Target: Flagellin N-methylase from Planctomycetota (the sequence may be one domain of it).

Target sequence: MSFMSLGLFGSFGFSRMCSQSDHPLAPWYVAGLAFECSQCGRCCAGPEEGYVWLTEAEIIAIASHLGMDPVEVRKRYVRKAEGRYSLREVPRSHDCVFLTADQGNGRGCRIYPVRPAQCRTWPFWDANLQDPTSWTLANLRCKGINRGRRFSFEEIELRRRATHAR

Starting binder, the first reference: QKSKKEKLKEEIFKALEDSKEELYKQGITKEEFEELKKELDKKIEKWIKKYSYKELIRFLGGSRHEYGIELLQ

Predicted structure:
């Protein structure tokens, strides 16, 4: 049975998966999901305050990418909040500190190649993958969802599980 | 006048309708799209009752909103 004959969400599974216990036979996204990042910068922008949680390894990777001492990266680009480290935001706008200025083609991330896992695994988070409705809500904010190449079930699960180590 | 939360709901459904043809190209059936609309309506109505406007806007904020887990459940 091909993906096209089952539809994007797997029509036979939507109702049955919702009616079963908390342990469905297969997730609704088992056939895969399409995504591509256009580096539009929308997820990096305010106006609401956000957090990008960092591990020590991620701070070191950012420092290496920028050619900076990790101590300097912590001072300039990292804040402590709720007992954890997060990227800083620009005051007033609440934009991520690494969101670039508009260059005529949209805005991007200054540290794109070494983005923290939180950013690198978007949109394949538990909350977005909860059900097709949650995935659609993520699409309202992120135009790359349902576009580009298809990520297989295995590729999605790798990313989903990677967000749990925080 | 409609509340901020009701206007947000209308914006969400308008965005969903605008995505319809692309979703069809991605393989969603017409029946699945209609079911999605019904489920979205139920989810948003529960959110409107449970959360403030500020909290709802944060649900839609993308990757900087703490993986979104606590606010989406």

The structures and effects described here are computed by a prediction model, not measured, and may not reflect real binding.

### Design 1: Lys43 to Ile, Ser63 to Pro

In the reference, the binder's Lys43, on helix 2, formed a salt bridge with the target's Asp131 and lay against Thr133. Ser63, in the loop before helix 4, touched the target's Cys43, Trp122 and Trp125, and its backbone hydrogen-bonded to Gln118.

Predicted binding was reduced, so the starting design remained the reference. Ile43 met the target's Leu8 instead, while Pro63 kept its contacts except Trp125. An uncharged Ile cannot replace a salt bridge, which may have contributed, though the pose also shifted.

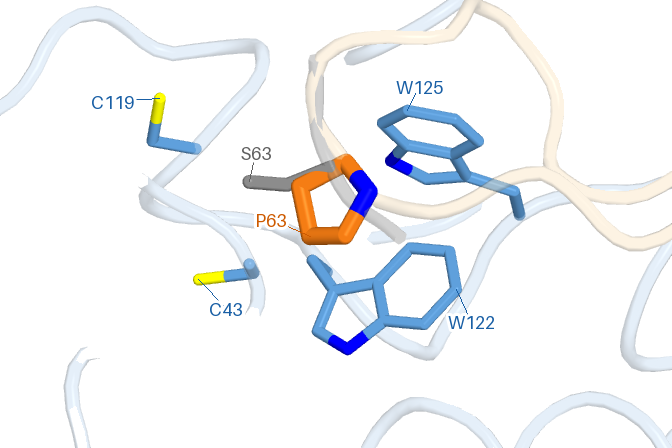
Close-up of Ser63 to Pro with the target's Cys43, Cys119, Trp122 and Trp125; the old side chain is gray, the new one orange and the target residues blue. Dashes in these pictures mark polar contacts in a single prediction; some don't hold up in repeat predictions, and the text doesn't count them.

### Design 2: Tyr67 to Leu

Tyr67, at the end of the same binder loop, had no lasting contact with the target.

The mutation left predicted binding essentially unchanged, and the reference stayed as it was. Leu67 only grazed the target's Gln118 and Trp125. With so little contact before or after, a small effect is unsurprising.

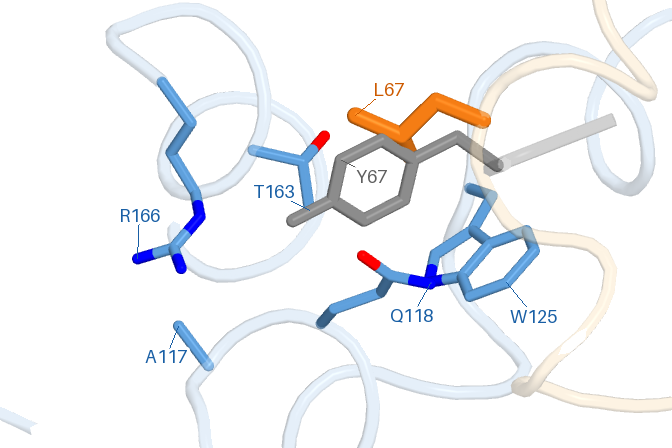
Close-up of Tyr67 to Leu with the target's Ala117, Gln118, Trp125, Thr163 and Arg166.

### Design 3: Gln26 to Met, Ser63 to Asp, His65 to Arg

Gln26, at the end of helix 1, touched the target's Asn146 and hydrogen-bonded to its backbone. Ser63 had the contacts described above, and His65 lay against the target's Glu48.

The modelled interaction became weaker, and the starting design was kept. The model did not place this binder reliably, so its contacts cannot be read. Asp63 would put a negative charge beside Cys43 and two tryptophans, a plausible handicap, but the three mutations were not separated.

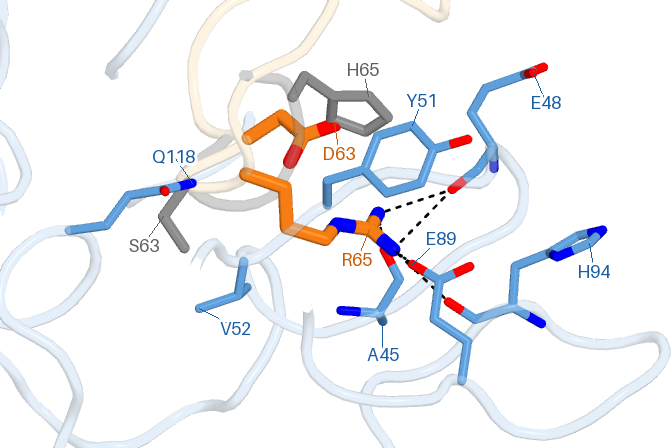
Close-up of His65 to Arg and Ser63 to Asp with the target's Ala45, Glu48, Tyr51, Val52, Glu89, His94 and Gln118.

### Design 4: Gln26 to Asn, Ser63 to Pro, Glu66 to Pro

Gln26 and Ser63 again started from their contacts with Asn146 and with the Cys43, Trp122 and Trp125 surface. Glu66, in the binder's loop, made only slight contact with the target's Trp53 and Gln118.

No real change in predicted binding followed, and the reference did not move. Asn26 made light contact with the target's Ala34 and Asn146. Pro63 held Cys43, Trp122 and the backbone hydrogen bond to Gln118, while Pro66 rested against Gln118. These modest gains and losses may have offset each other.

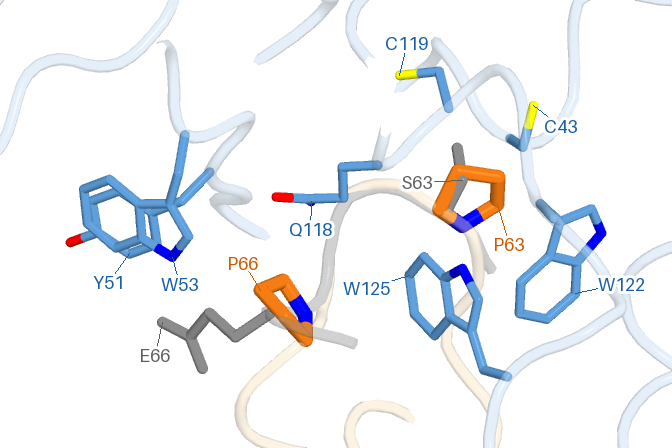
Close-up of Ser63 to Pro and Glu66 to Pro with the target's Cys43, Tyr51, Trp53, Gln118, Cys119, Trp122 and Trp125.

### Design 5: Leu36 to Phe, Glu66 to Leu

Leu36, on helix 2, contacted the target's Pro132 and Thr133. Glu66 had its slight contact with Trp53 and Gln118.

The pair was predicted to destabilize the complex, so the starting design stayed in place. No dependable pose was available to show new contacts. The larger Phe36 may have fitted poorly where Leu had sat, but Leu66 could equally be involved.

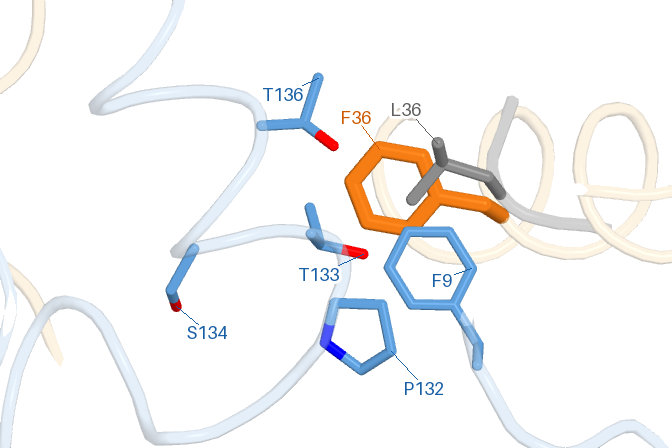
Close-up of Leu36 to Phe, laid onto the earlier design's pose, with the target's Phe9, Pro132, Thr133, Ser134 and Thr136.

### Design 6: Lys43 to Ser, Arg64 to Thr, Leu72 to Thr

Lys43 carried the salt bridge to the target's Asp131. In the loop, Arg64 formed another with Glu89, hydrogen-bonded through its side chain to the backbone of Cys44, Ala45 and His94, and exchanged a backbone hydrogen bond with Tyr51. Leu72, on helix 4, lightly touched Ala127 and Gln130.

Predicted binding was greatly reduced, and the reference was unchanged. The binder's placement was again uncertain. Both lysine and arginine lost their positive charges, a likely cost, although the share of each mutation is unknown.

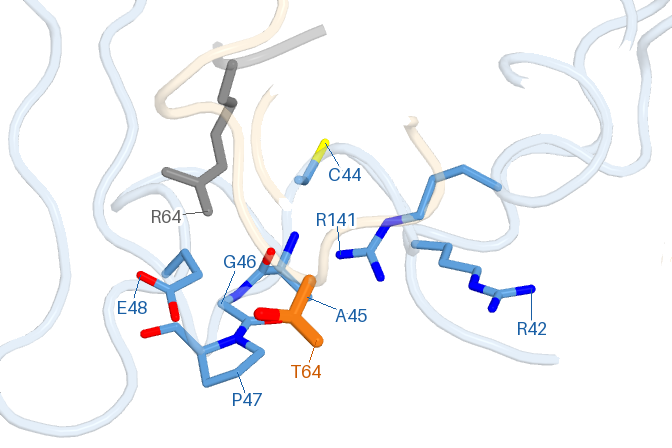
Close-up of Arg64 to Thr, laid onto the earlier design's pose, with the target's Arg42, Cys44, Ala45, Gly46, Pro47, Glu48 and Arg141.

### Design 7: Leu23 to Phe

Leu23, on helix 1, made only marginal contact with the target's Asn146.

This single mutation was predicted to stabilize the complex strongly, and it became the new reference. Phe23 reached the target's Trp28 and Pro132. The pose shifted, and the binder's Glu22 gained a salt bridge with Arg150. A larger aromatic side chain probably suits this tryptophan and proline surface better than Leu.

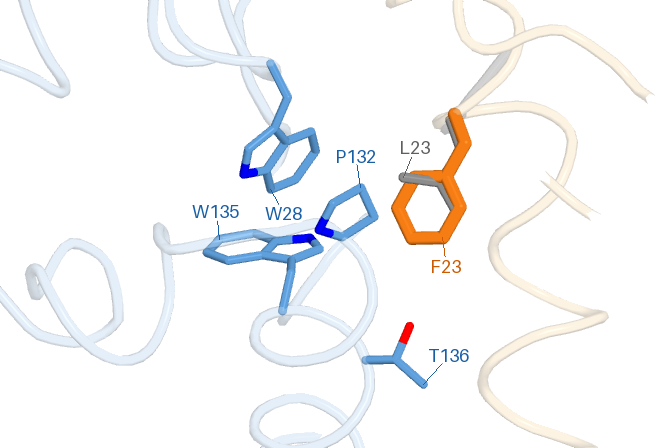
Close-up of Leu23 to Phe, with the old binder laid onto the new pose, and the target's Trp28, Pro132, Trp135 and Thr136.

### Design 8: Glu11 to Ile, Leu71 to Met

Glu11, on helix 1, brushed the target's Leu140. Leu71, on helix 4, had no stable target contact.

The modelled interaction became far weaker, leaving the Phe23 design as the reference. Neither new residue held a stable contact. Elsewhere, the binder's Ile12 lost Leu137, Leu16 lost Thr136 and Ser19 lost its hydrogen bond to Asn146. Those losses fit the decline, but do not show which mutation caused it.

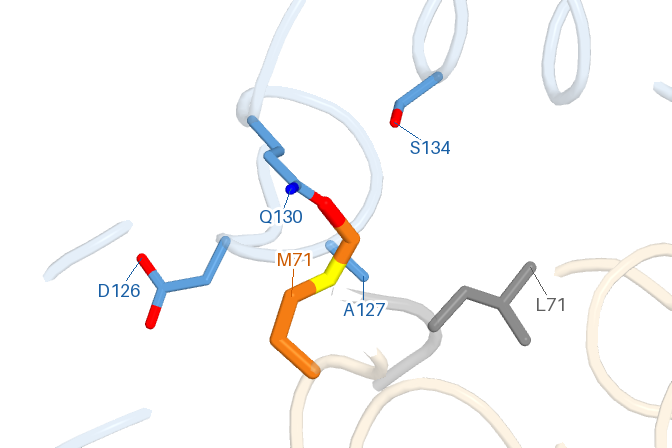
Close-up of Leu71 to Met, with the old binder laid onto the new pose, and the target's Asp126, Ala127, Gln130 and Ser134.

### Design 9: Gln26 to Asn, Glu39 to Lys, Ser63 to Pro

In the Phe23 pose, Gln26 touched the target's Trp28, Tyr29 and Ala31, and its side chain hydrogen-bonded to the backbone of Val30, Ala31 and Gly32. Glu39, on helix 2, had no stable target contact, and Ser63 now touched only Trp122.

Predicted binding was improved, and all three mutations were carried forward. Asn26 kept every listed contact of Gln26, and Lys39 still made none. Pro63 touched Cys43 as well as Trp122, with a backbone hydrogen bond to Gln118. Nonpolar proline suits that surface, but the gain belongs to the set.

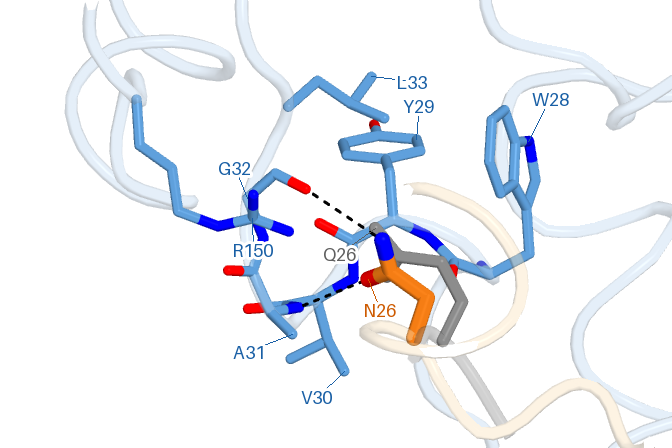
Close-up of Gln26 to Asn with the target's Trp28, Tyr29, Val30, Ala31, Gly32, Leu33 and Arg150.

### Design 10: Ile12 to Gln, Glu32 to Trp, Gly62 to Arg

Ile12, on helix 1, contacted the target's Leu137 and Leu140. Glu32, on helix 2, had no stable contact, while Gly62, in the loop, lightly met Trp122, Trp125 and Arg141.

The set was predicted to destabilize the complex severely, so design 9 remained the reference. Gln12 lost Leu137. Trp32 gained Pro132, and Arg62 gained a salt bridge with Glu89 and hydrogen bonds to the backbone of Ala45, Glu48 and His94. Polar Gln is a poorer match for leucines, but that alone may not explain so large a drop.

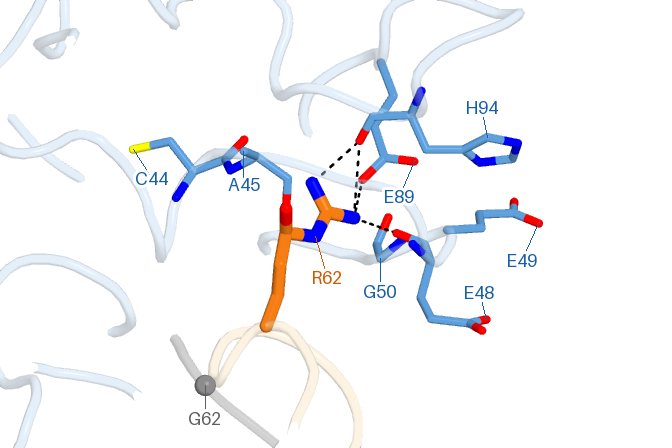
Close-up of Gly62 to Arg with the target's Cys44, Ala45, Glu48, Glu49, Gly50, Glu89 and His94.

### Design 11: Lys14 to Glu, Ile48 to Phe

Lys14, on helix 1, and Ile48, at the end of helix 2, both lacked stable target contacts.

The modelled interaction became stronger, and both mutations joined the reference. Neither Glu14 nor Phe48 touched the target. Nearby, the binder's Ala15 gained Thr136 and Asp18 gained a hydrogen bond to Asn139; Ile69 gained Leu137. Any benefit was therefore probably indirect, and the contacts do not reveal its source.

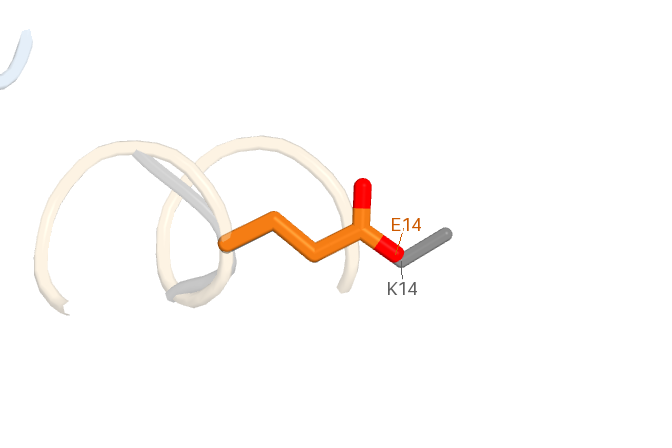
Close-up of Lys14 to Glu; no target residue is close enough to be drawn.

### Design 12: Phe23 to Val, Arg64 to Thr

Phe23 now touched the target's Trp28, Pro132 and Trp135. Arg64 held Glu89 by a salt bridge and hydrogen-bonded through its side chain to the backbone of Cys43, Cys44, Ala45 and His94.

Predicted binding fell sharply, and design 11 remained the reference. Val23 kept only Pro132. Thr64 kept Gly50, Val52 and the backbone pairing with Tyr51, but lost the salt bridge and side-chain hydrogen bonds. Losing aromatic bulk and positive charge together plausibly explains much of the fall, without dividing it between them.

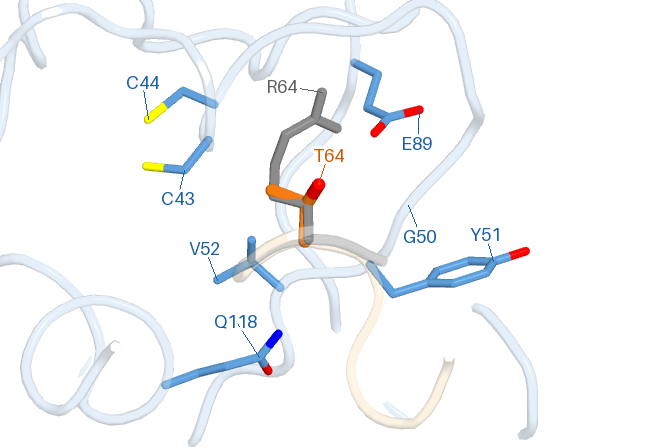
Close-up of Arg64 to Thr with the target's Cys43, Cys44, Gly50, Tyr51, Val52, Glu89 and Gln118.

### Design 13: Leu16 to Ile, Leu60 to Tyr, Pro63 to Arg

Leu16, on helix 1, touched the target's Thr136. Leu60, on helix 3, touched Leu137 and Leu140, and Pro63 had Cys43, Trp122 and its backbone bond to Gln118.

The complex was predicted to be far less stable, and the reference was retained. Ile16 and Tyr60 kept their partners. Arg63 added Cys119 and Trp125 but came close to the target's Arg115. Repulsion between like charges may have hurt, though the other two mutations cannot be cleared.

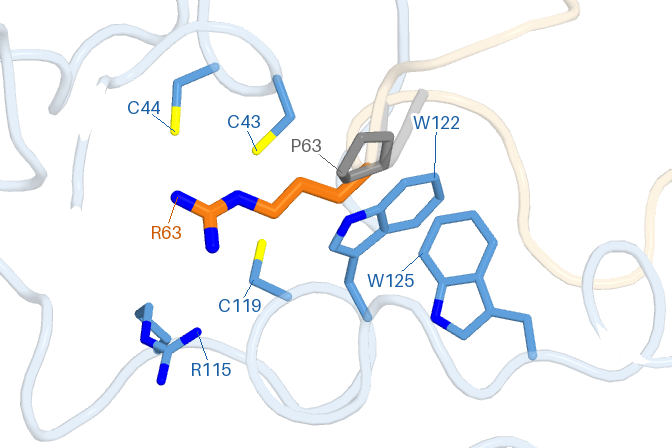
Close-up of Pro63 to Arg with the target's Cys43, Cys44, Arg115, Cys119, Trp122 and Trp125.

### Design 14: Pro63 to Leu

Pro63 had the same contacts as before: the target's Cys43 and Trp122, plus the backbone hydrogen bond to Gln118.

Predicted binding was about level with the reference, which was kept. Leu63 retained those contacts and added Cys119 and Trp125, while Arg64 and His65 each lost a hydrogen bond to the target's backbone. Both side chains are nonpolar, which may be why the exchange was tolerated.

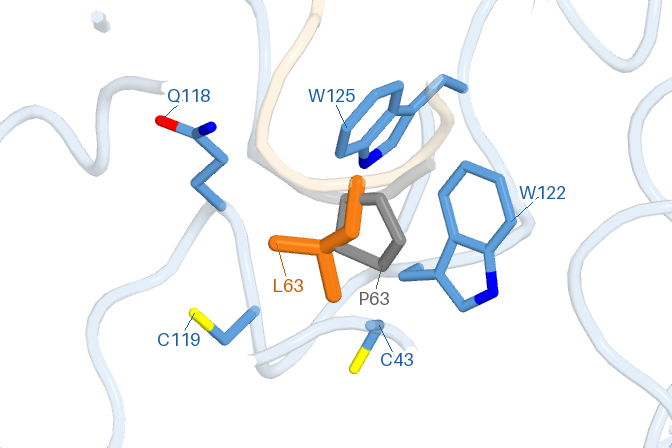
Close-up of Pro63 to Leu with the target's Cys43, Gln118, Cys119, Trp122 and Trp125.

### Design 15: Glu11 to Val

Glu11 still only skimmed the target's Leu140.

The mutation was predicted to weaken binding, so it was not carried forward. Val11 made firmer contact with Leu140, yet Ala15 lost Thr136, Ile69 lost Leu137 and His65 lost its hydrogen bond to the backbone of Glu48. The local gain was perhaps outweighed by these losses; why they occurred is unclear.

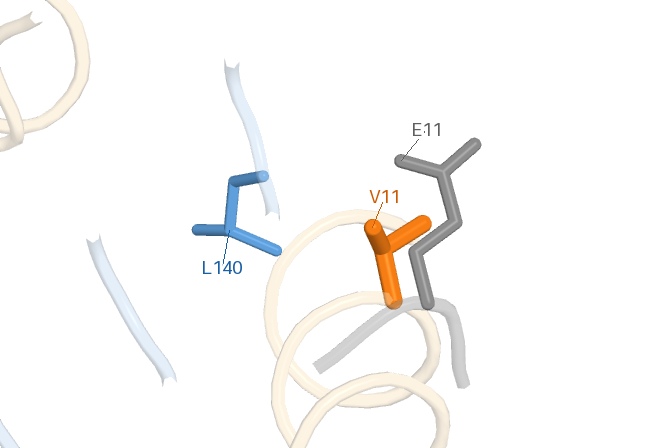
Close-up of Glu11 to Val with the target's Leu140.

### Design 16: Ala15 to Pro, Glu70 to Tyr

Ala15, on helix 1, touched the target's Thr136 and Asn139, with a backbone hydrogen bond to Asn139. Glu70, on helix 4, lightly touched Ala127.

Predicted binding was essentially unchanged, and design 11 stayed the reference. Pro15 only skimmed Asn139, and Tyr70 had no stable contact. Asp18 lost its hydrogen bonds to Asn139 and Asn146 and its salt bridge with Arg147, while Leu8, Ile12 and Ser19 of the binder gained contacts. These changes may have balanced out.

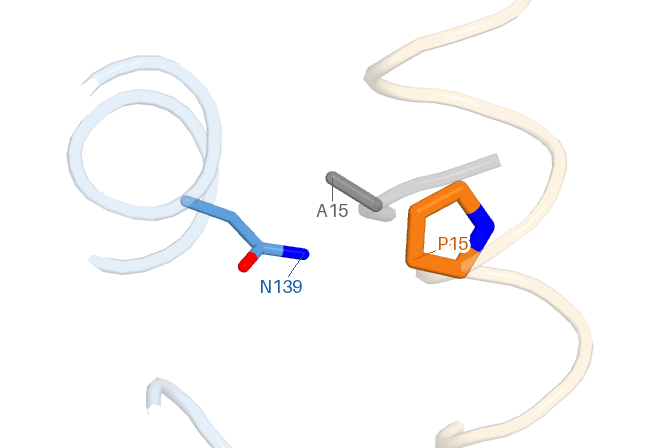
Close-up of Ala15 to Pro, with the old binder laid onto the new pose, and the target's Asn139.

### Final design and what the target wants

The best design was design 11, with Glu14, Phe23, Asn26, Lys39, Phe48 and Pro63. Its predicted binding was far stronger than that of the starting design.

Final sequence: QKSKKEKLKEEIFEALEDSKEEFYKNGITKEEFEELKKKLDKKIEKWFKKYSYKELIRFLGGPRHEYGIELLQ

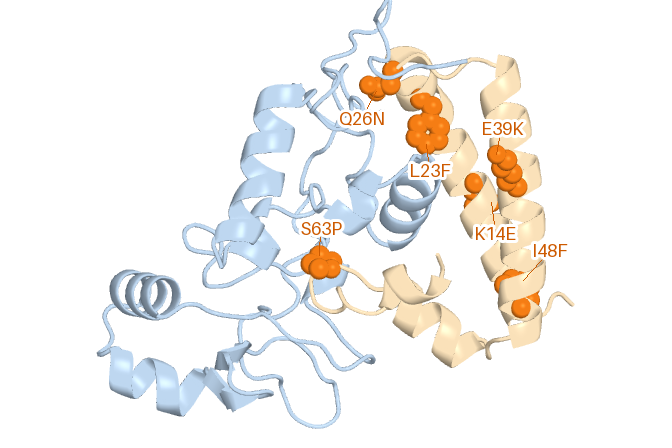
The whole final complex, with the target pale blue, the binder pale orange and the side chains that differ from the start shown as orange spheres.

The predictions favor an aromatic residue at binder position 23, against the target's Trp28, Pro132 and Trp135. Leu23 to Phe, tested alone, gave the clearest gain. At position 26, a small polar Asn can hydrogen-bond to the backbone of Val30, Ala31 and Gly32, as Gln also did.

In the loop, Arg64 appears to be an anchor: its positive charge pairs with Glu89 and its side chain reaches several backbone groups. Both designs with Thr64 fell sharply, though each carried other mutations. Position 63, facing Cys43 and Trp122, accepts nonpolar Pro or Leu. Asp and Arg there appeared only in weakened combinations, so avoiding charge is a reasonable but unproven rule.

Leucines 137 and 140 of the target favor nonpolar partners such as Ile12 and Leu60. Gln12 is best avoided, with the caution that it was tested only in a set. Glu11 is worth keeping, since Val alone reduced predicted binding and Ile did so alongside another mutation. Leu36 also looks preferable to Phe near Pro132, though that comparison was not isolated.

More contacts did not always mean stronger predicted binding: Arg62 and Val11 both gained them in weakened designs. A new side chain is best judged by what the whole interface keeps as well as by what it touches.